# A minibinder on the helical face of lumazine synthase

The surface covered here lies on 6,7-dimethyl-8-ribityllumazine synthase from unclassified Candidatus Peregrinibacteria. It comprises a polar helix near the start of the chain, the loop leading into it, and neighbouring loops and helices. An 83-residue minibinder meets it with helix 3, helix 4 and a C-terminal tail.

Target sequence: MRIALIVSKFNPEITQRLLNGAYKGLQQHGLSESDYDTFIVPGAFDIPAVAQKLSQSKKYAGLITLGAVIRGETDHYRTVCDGVTYGIQKVSIENVTPILFGVLMCDTMDQARARSEDDESNKGFECAQGLFELLPYFNS

Starting binder: GEERDRFLREIKERHPEPFERMLSLIDEAQENGDEDAFIELFRDVDKSQSSGELTKEEARAMYDYGQEQYEEFKEKFGLDDNR

All structures and outcomes here are computed, with no assay behind them. Each variant is built on and compared with the reference, the best design so far, and its edits are kept only when it becomes the new reference.

## Helix 3 and the loop after it

With E35Q and D46N, the complex is predicted to be tighter than with the starting binder. Binder D46 forms a salt bridge with target R17 and a hydrogen bond to N20. The neutral N46 instead packs on these residues and bonds to the backbone of target Q16, which an amide can do as a donor. Q35 extends its packing from target K9 to F10. The edits cannot be credited separately, and this variant becomes the reference.

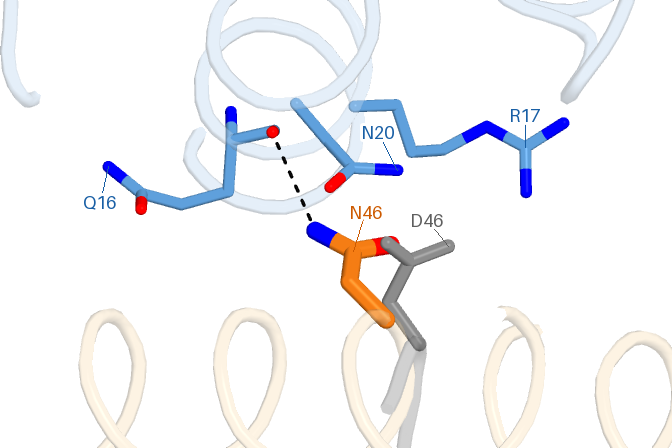
D46N beside target Q16, R17 and N20, with the old side chain gray, the new one orange and target residues blue. Dashes in these pictures mark polar contacts in a single prediction; some don't hold up in repeat predictions, and the text doesn't count them.

The E53V change seems to do nothing to predicted binding. Neither glutamate nor valine keeps a steady target contact from this loop, which probably explains the indifference. The reference stands.

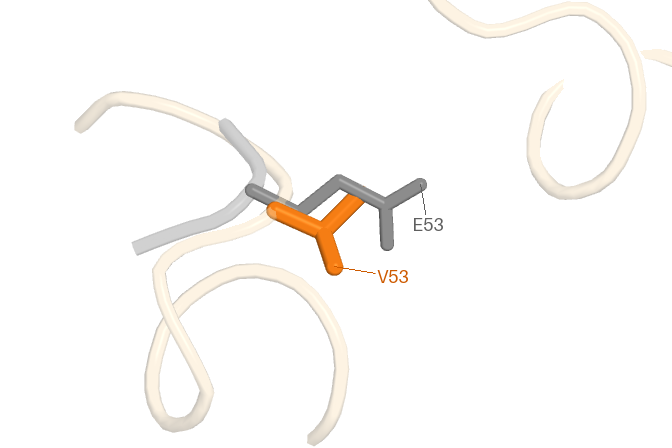
E53V, with no target residue close enough to draw.

Introduce I39V and R43Q, and the prediction is an improvement in binding. The smaller V39 still packs on target K9 and Q16. Where R43 only grazes Q16 and I40, Q43 packs on Q16 and hydrogen bonds to it, plausibly a better match of amide to amide. Binder Y70 also gains a bond to the backbone of target N11. Both edits enter the reference.

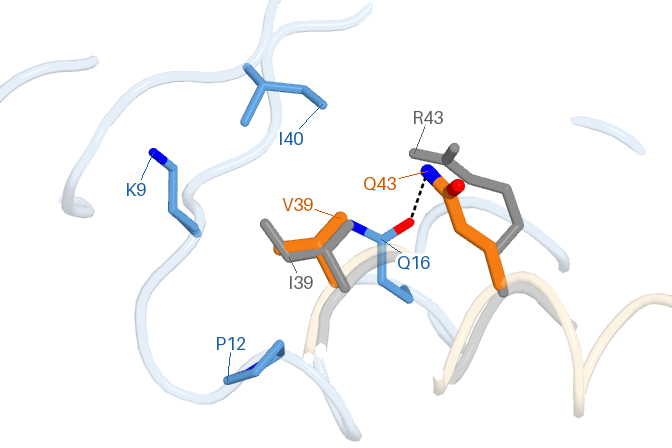
I39V and R43Q with target K9, P12, Q16 and I40.

## Along the target's first loop and helix

If the binder is given Y70V, it is predicted to bind far worse. Y70 lies against target N11 and P12 and bonds to the N11 backbone. Valine has neither the broad ring nor the hydroxyl, and no reliable bound arrangement emerges, suggesting that this position needs reach and bulk.

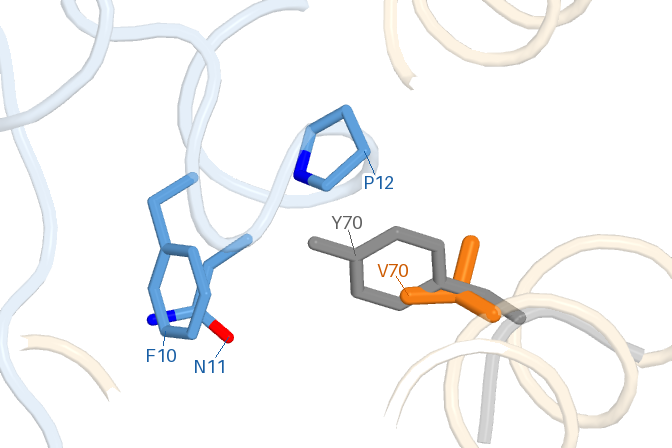
Y70V near target F10, N11 and P12.

The binder bearing Q35E and D36T is predicted to perform like the reference, which stays. E35 packs on target K9 as well as F10, while T36 replaces the salt bridge to K9 with a hydrogen bond. A neutral polar partner may suffice for that lysine, though the charge restored next door could be compensating.

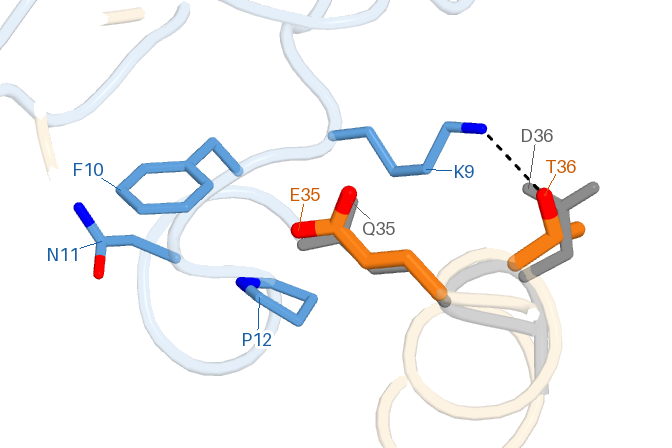
Q35E and D36T with target K9, F10, N11 and P12.

With N46Q and L79F, the complex is expected to be much looser. Q46 still packs on target N20 but loses the bond to the Q16 backbone, and binder Y70 loses its hold on N11. Position 79 only brushes target F10 either way. The longer amide may overshoot its backbone partner, although L79F could contribute.

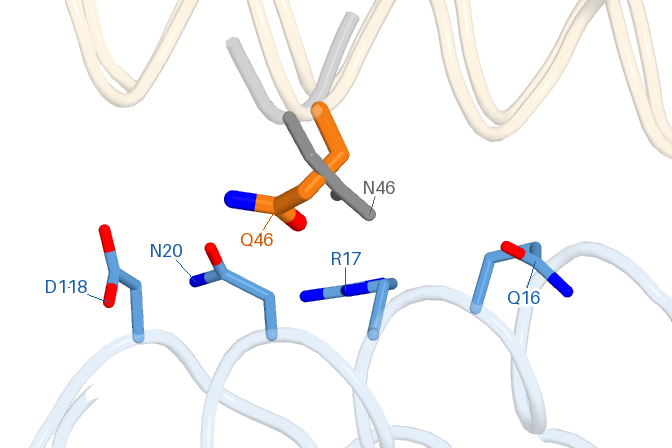
N46Q with target Q16, R17, N20 and D118.

The F42L and R60A changes seem to hurt predicted binding badly. In the reference, F42 spreads across target P12, E13 and Q16, and R60 pairs with target E117 despite the like charge of R113 nearby. The variant cannot be placed with confidence. Losing the ring, the salt bridge or both could be responsible.

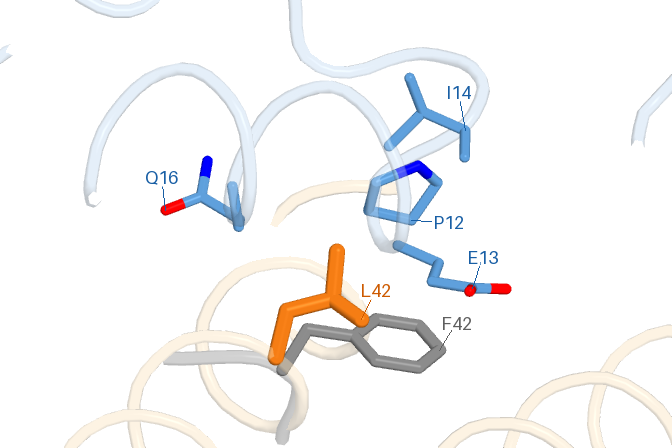
F42L with target P12, E13, I14 and Q16, the variant laid onto the earlier design's pose.

Introduce D36E and D81N, and a decline in binding is expected. E36 keeps the salt bridge to target K9 and N81 still packs on F10, while binder R83 slips off target P42. Such small differences explain little, though they hint at a disturbed tail.

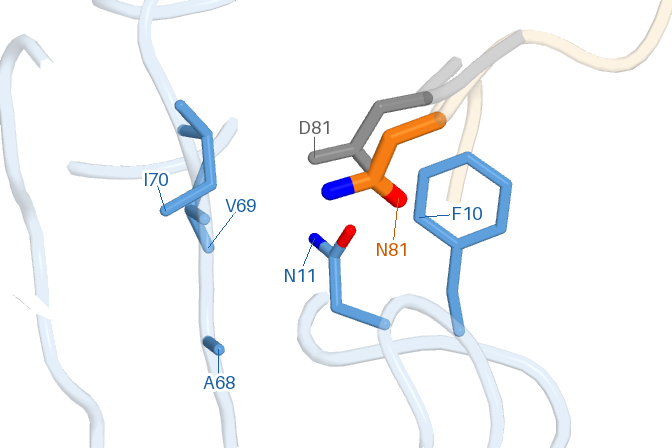
D81N with target F10, N11, A68, V69 and I70.

Given F42L and Y63I, the binder is expected to bind far worse. Y63 normally rests on target E13 and R17, next to the patch covered by F42. With both rings replaced, the model finds no dependable pose. Flat aromatic faces may cover these long side chains better than branched aliphatics do, but neither edit is isolated.

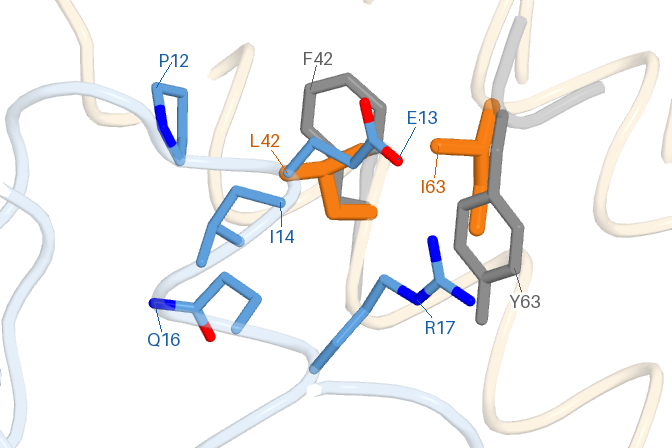
F42L and Y63I with target P12, E13, I14, Q16 and R17, the variant laid onto the earlier design's pose.

The binder bearing D36E and D81L is predicted to underperform the reference by a wide margin. The salt bridge to target K9 and the packing on F10 persist, and binder R83 again leaves target P42. Since D36E with D81N costs less, position 81 appears to prefer a polar side chain, even beside a phenylalanine.

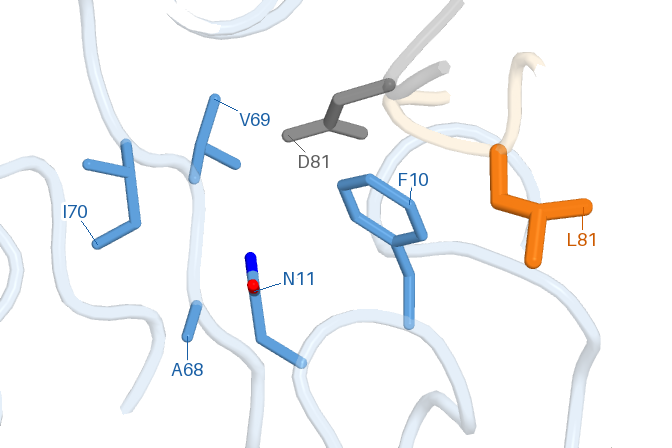
D81L with target F10, N11, A68, V69 and I70.

With V39H, the modelled complex is likely far looser. V39 packs against target K9 and Q16, as isoleucine did before it, whereas histidine leaves the binding pose uncertain. A wider, polar ring probably fits poorly in a space suited to branched aliphatic side chains.

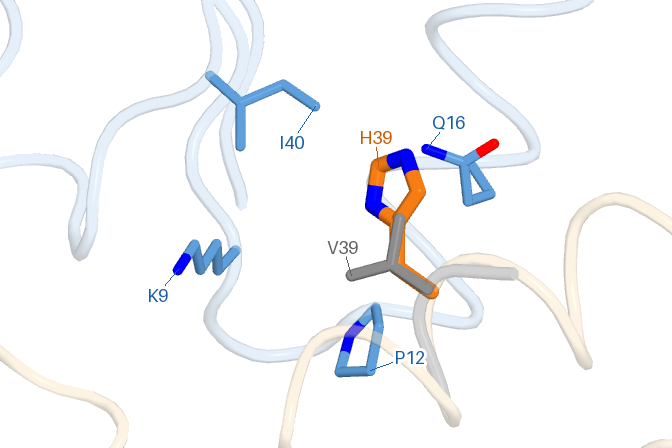
V39H with target K9, P12, Q16 and I40.

## Helix 4 and the rim of the site

The K56R and K74L changes seem to hurt predicted binding. R56 gains a salt bridge with target E117 where lysine has no steady contact, and L74 keeps the packing on target F10. Binder R60 also pairs with target E13, while binder Q67 leaves target M109. The contacts do not readily explain the decline.

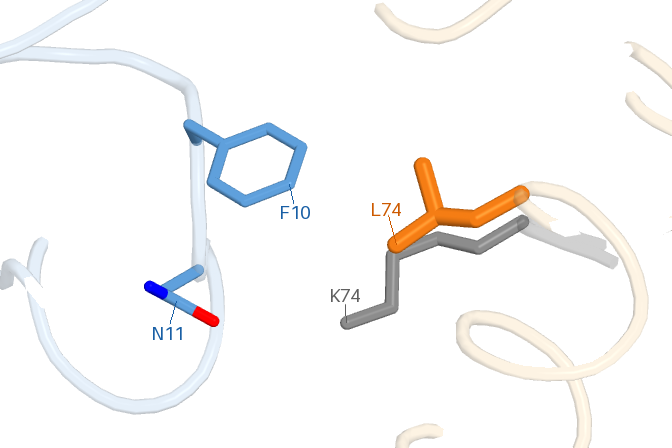
K74L beside target F10 and N11.

Introduce D64W and D80E, and modelled binding improves. D64 gives up its salt bridge with target R113, and W64 makes no lasting target contact in return. Position 80 only skims target F10 before and after. The contacts offer no reason for the gain, but that salt bridge appears dispensable. This variant becomes the reference.

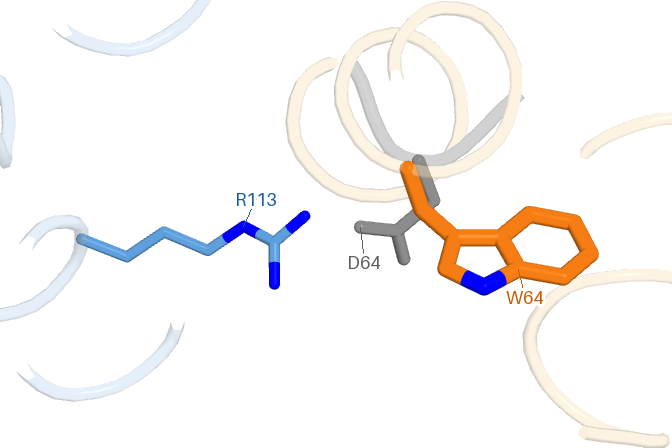
D64W near target R113.

If the binder is given F42W and K74Q, it is predicted to bind much worse. The edits alter the packing of F42 on target P12, E13 and Q16 and of K74 on F10, and no trustworthy pose remains. Tryptophan may be too large for this spot, though K74Q could share the blame.

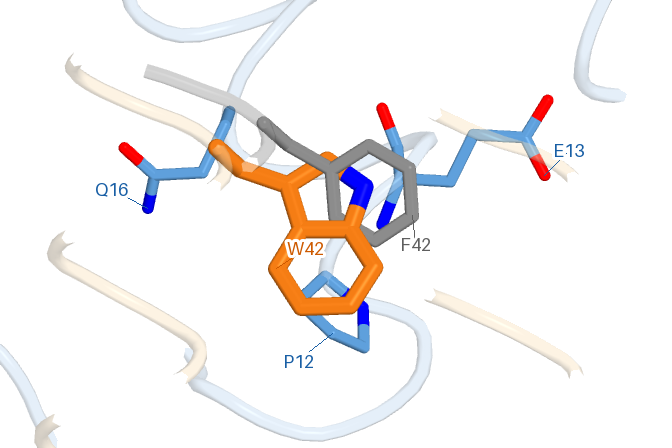
F42W with target P12, E13 and Q16.

The binder bearing K56L and K74R is predicted to fall far short of the reference. L56 loses the lysine's faint contact with target D118 and D119. R74 keeps packing on target F10 and adds a salt bridge to E73. The contacts do not account for so large a drop.

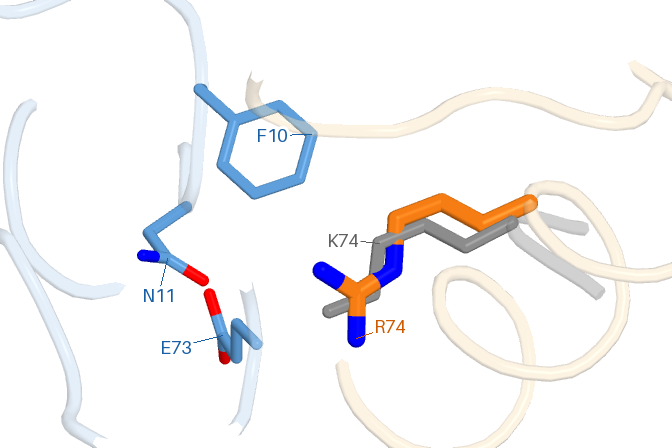
K74R with target F10, N11 and E73.

With S50N, the complex is predicted to be tighter. S50 hydrogen bonds to target K24, and N50 keeps that bond while also reaching N20. The longer amide, both donor and acceptor, seems well suited to bridging these residues on successive helical turns. Elsewhere, binder Q67 settles on target E13 and binder K74 leaves target F10. N50 joins the reference.

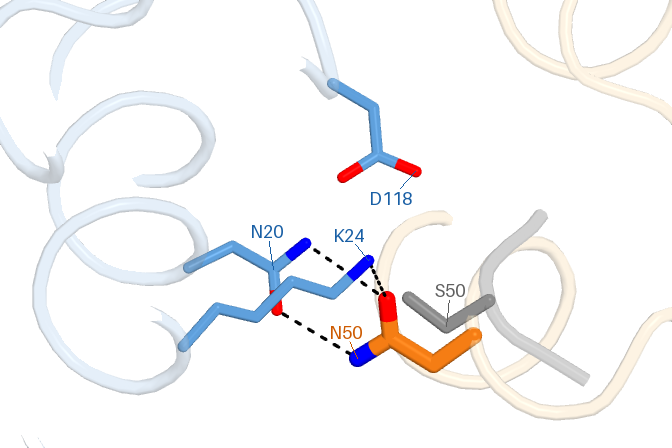
S50N with target N20, K24 and D118.

## Helix 4 and the tail

The Q67R and N82D changes seem to hurt predicted binding. R67 adds a salt bridge to the packing on target E13, but brings its positive charge close to target R113. D82 retains the backbone hydrogen bond with target H76. Repulsion may offset the new ion pair, although the added charge in the tail could also matter.

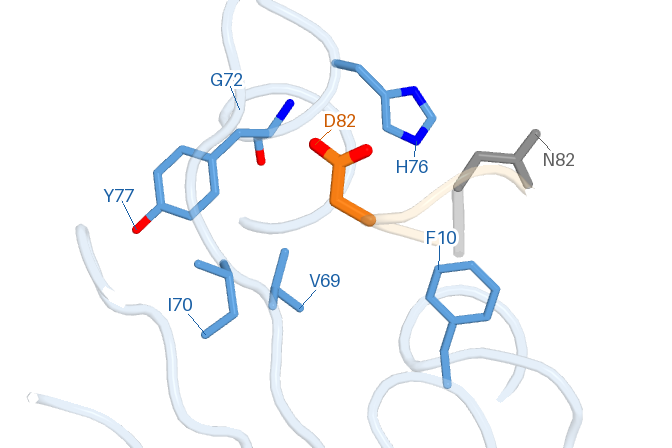
N82D with target F10, V69, I70, G72, H76 and Y77.

Introduce D36G and Q67D, and the prediction is a steep decline in binding. G36 cannot pair with target K9, and D67 no longer packs on target E13. The pose shifts, and the tail loses contacts with target F10 and H76. Glycine may loosen helix 3, and aspartate may be repelled by E13, but their effects cannot be separated.

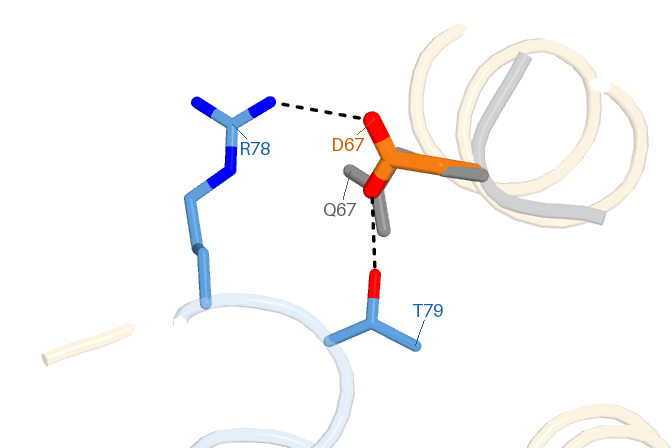
Q67D with target R78 and T79, the old binder laid onto the new pose.

Given Y70L and N82L, the binder is predicted to bind worse. L70 still packs on target P12, while L82 loses the backbone bond with target H76. Leucine may preserve more of the tyrosine's reach than valine did, but the reference has since changed and the tail edit clouds the comparison.

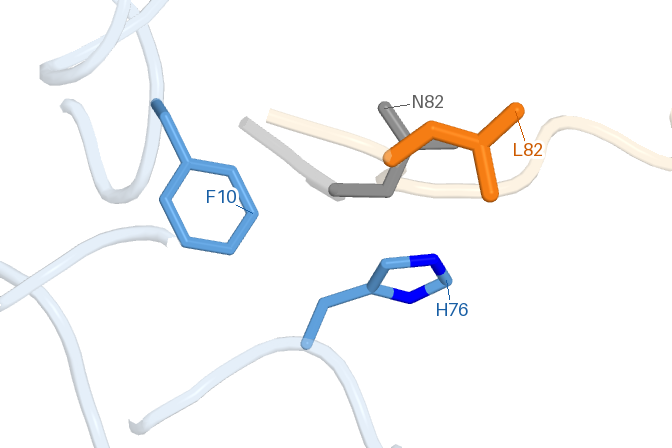
N82L near target F10 and H76.

## The assembled interface

The best design is the S50N variant, which also carries E35Q, I39V, R43Q, D46N, D64W and D80E. It is predicted to bind far better than the starting binder, with a confidently modelled interface.

Final binder: GEERDRFLREIKERHPEPFERMLSLIDEAQENGDQDAFVELFQDVNKSQNSGELTKEEARAMYWYGQEQYEEFKEKFGLEDNR

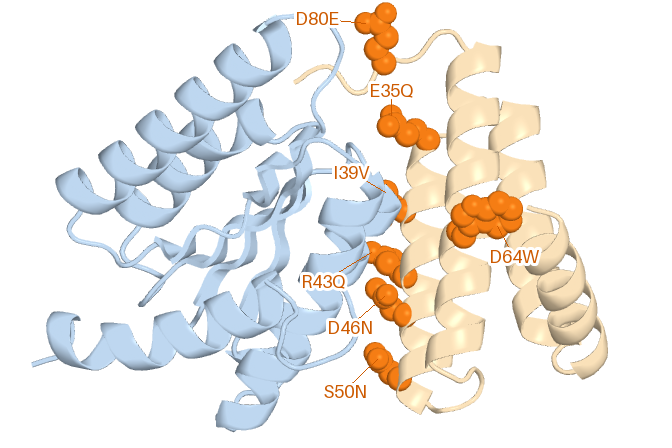
The whole final complex, with the target pale blue, the binder pale orange and side chains that differ from the start as orange spheres.

## What this target wants

The predictions favor hydrophobic cover over the target's K9 to R17 stretch: a branched aliphatic at binder position 39, phenylalanine at 42, and tyrosines at 63 and 70. Positions 39 and 70 have evidence from single edits, while 42 and 63 are supported only by paired ones.

Along target Q16, N20 and K24, they favor neutral amides of the right length, namely binder Q43, N46 and N50. At the edges, the favored design keeps binder D36 on target K9, Q67 on target E13, and K56 and R60 by target D118 and E117. Its polar tail puts D81 on target F10, N82 by target H76 and R83 against target D46.

The predictions argue against histidine at binder position 39, valine at 70 and leucine at 81. Less directly, they discourage resizing F42, lengthening N46, replacing K56 and K74, or placing a charge at 67. An added salt bridge is no assurance of better predicted binding on this surface, where close packing and well-placed hydrogen bonds appear to count for more.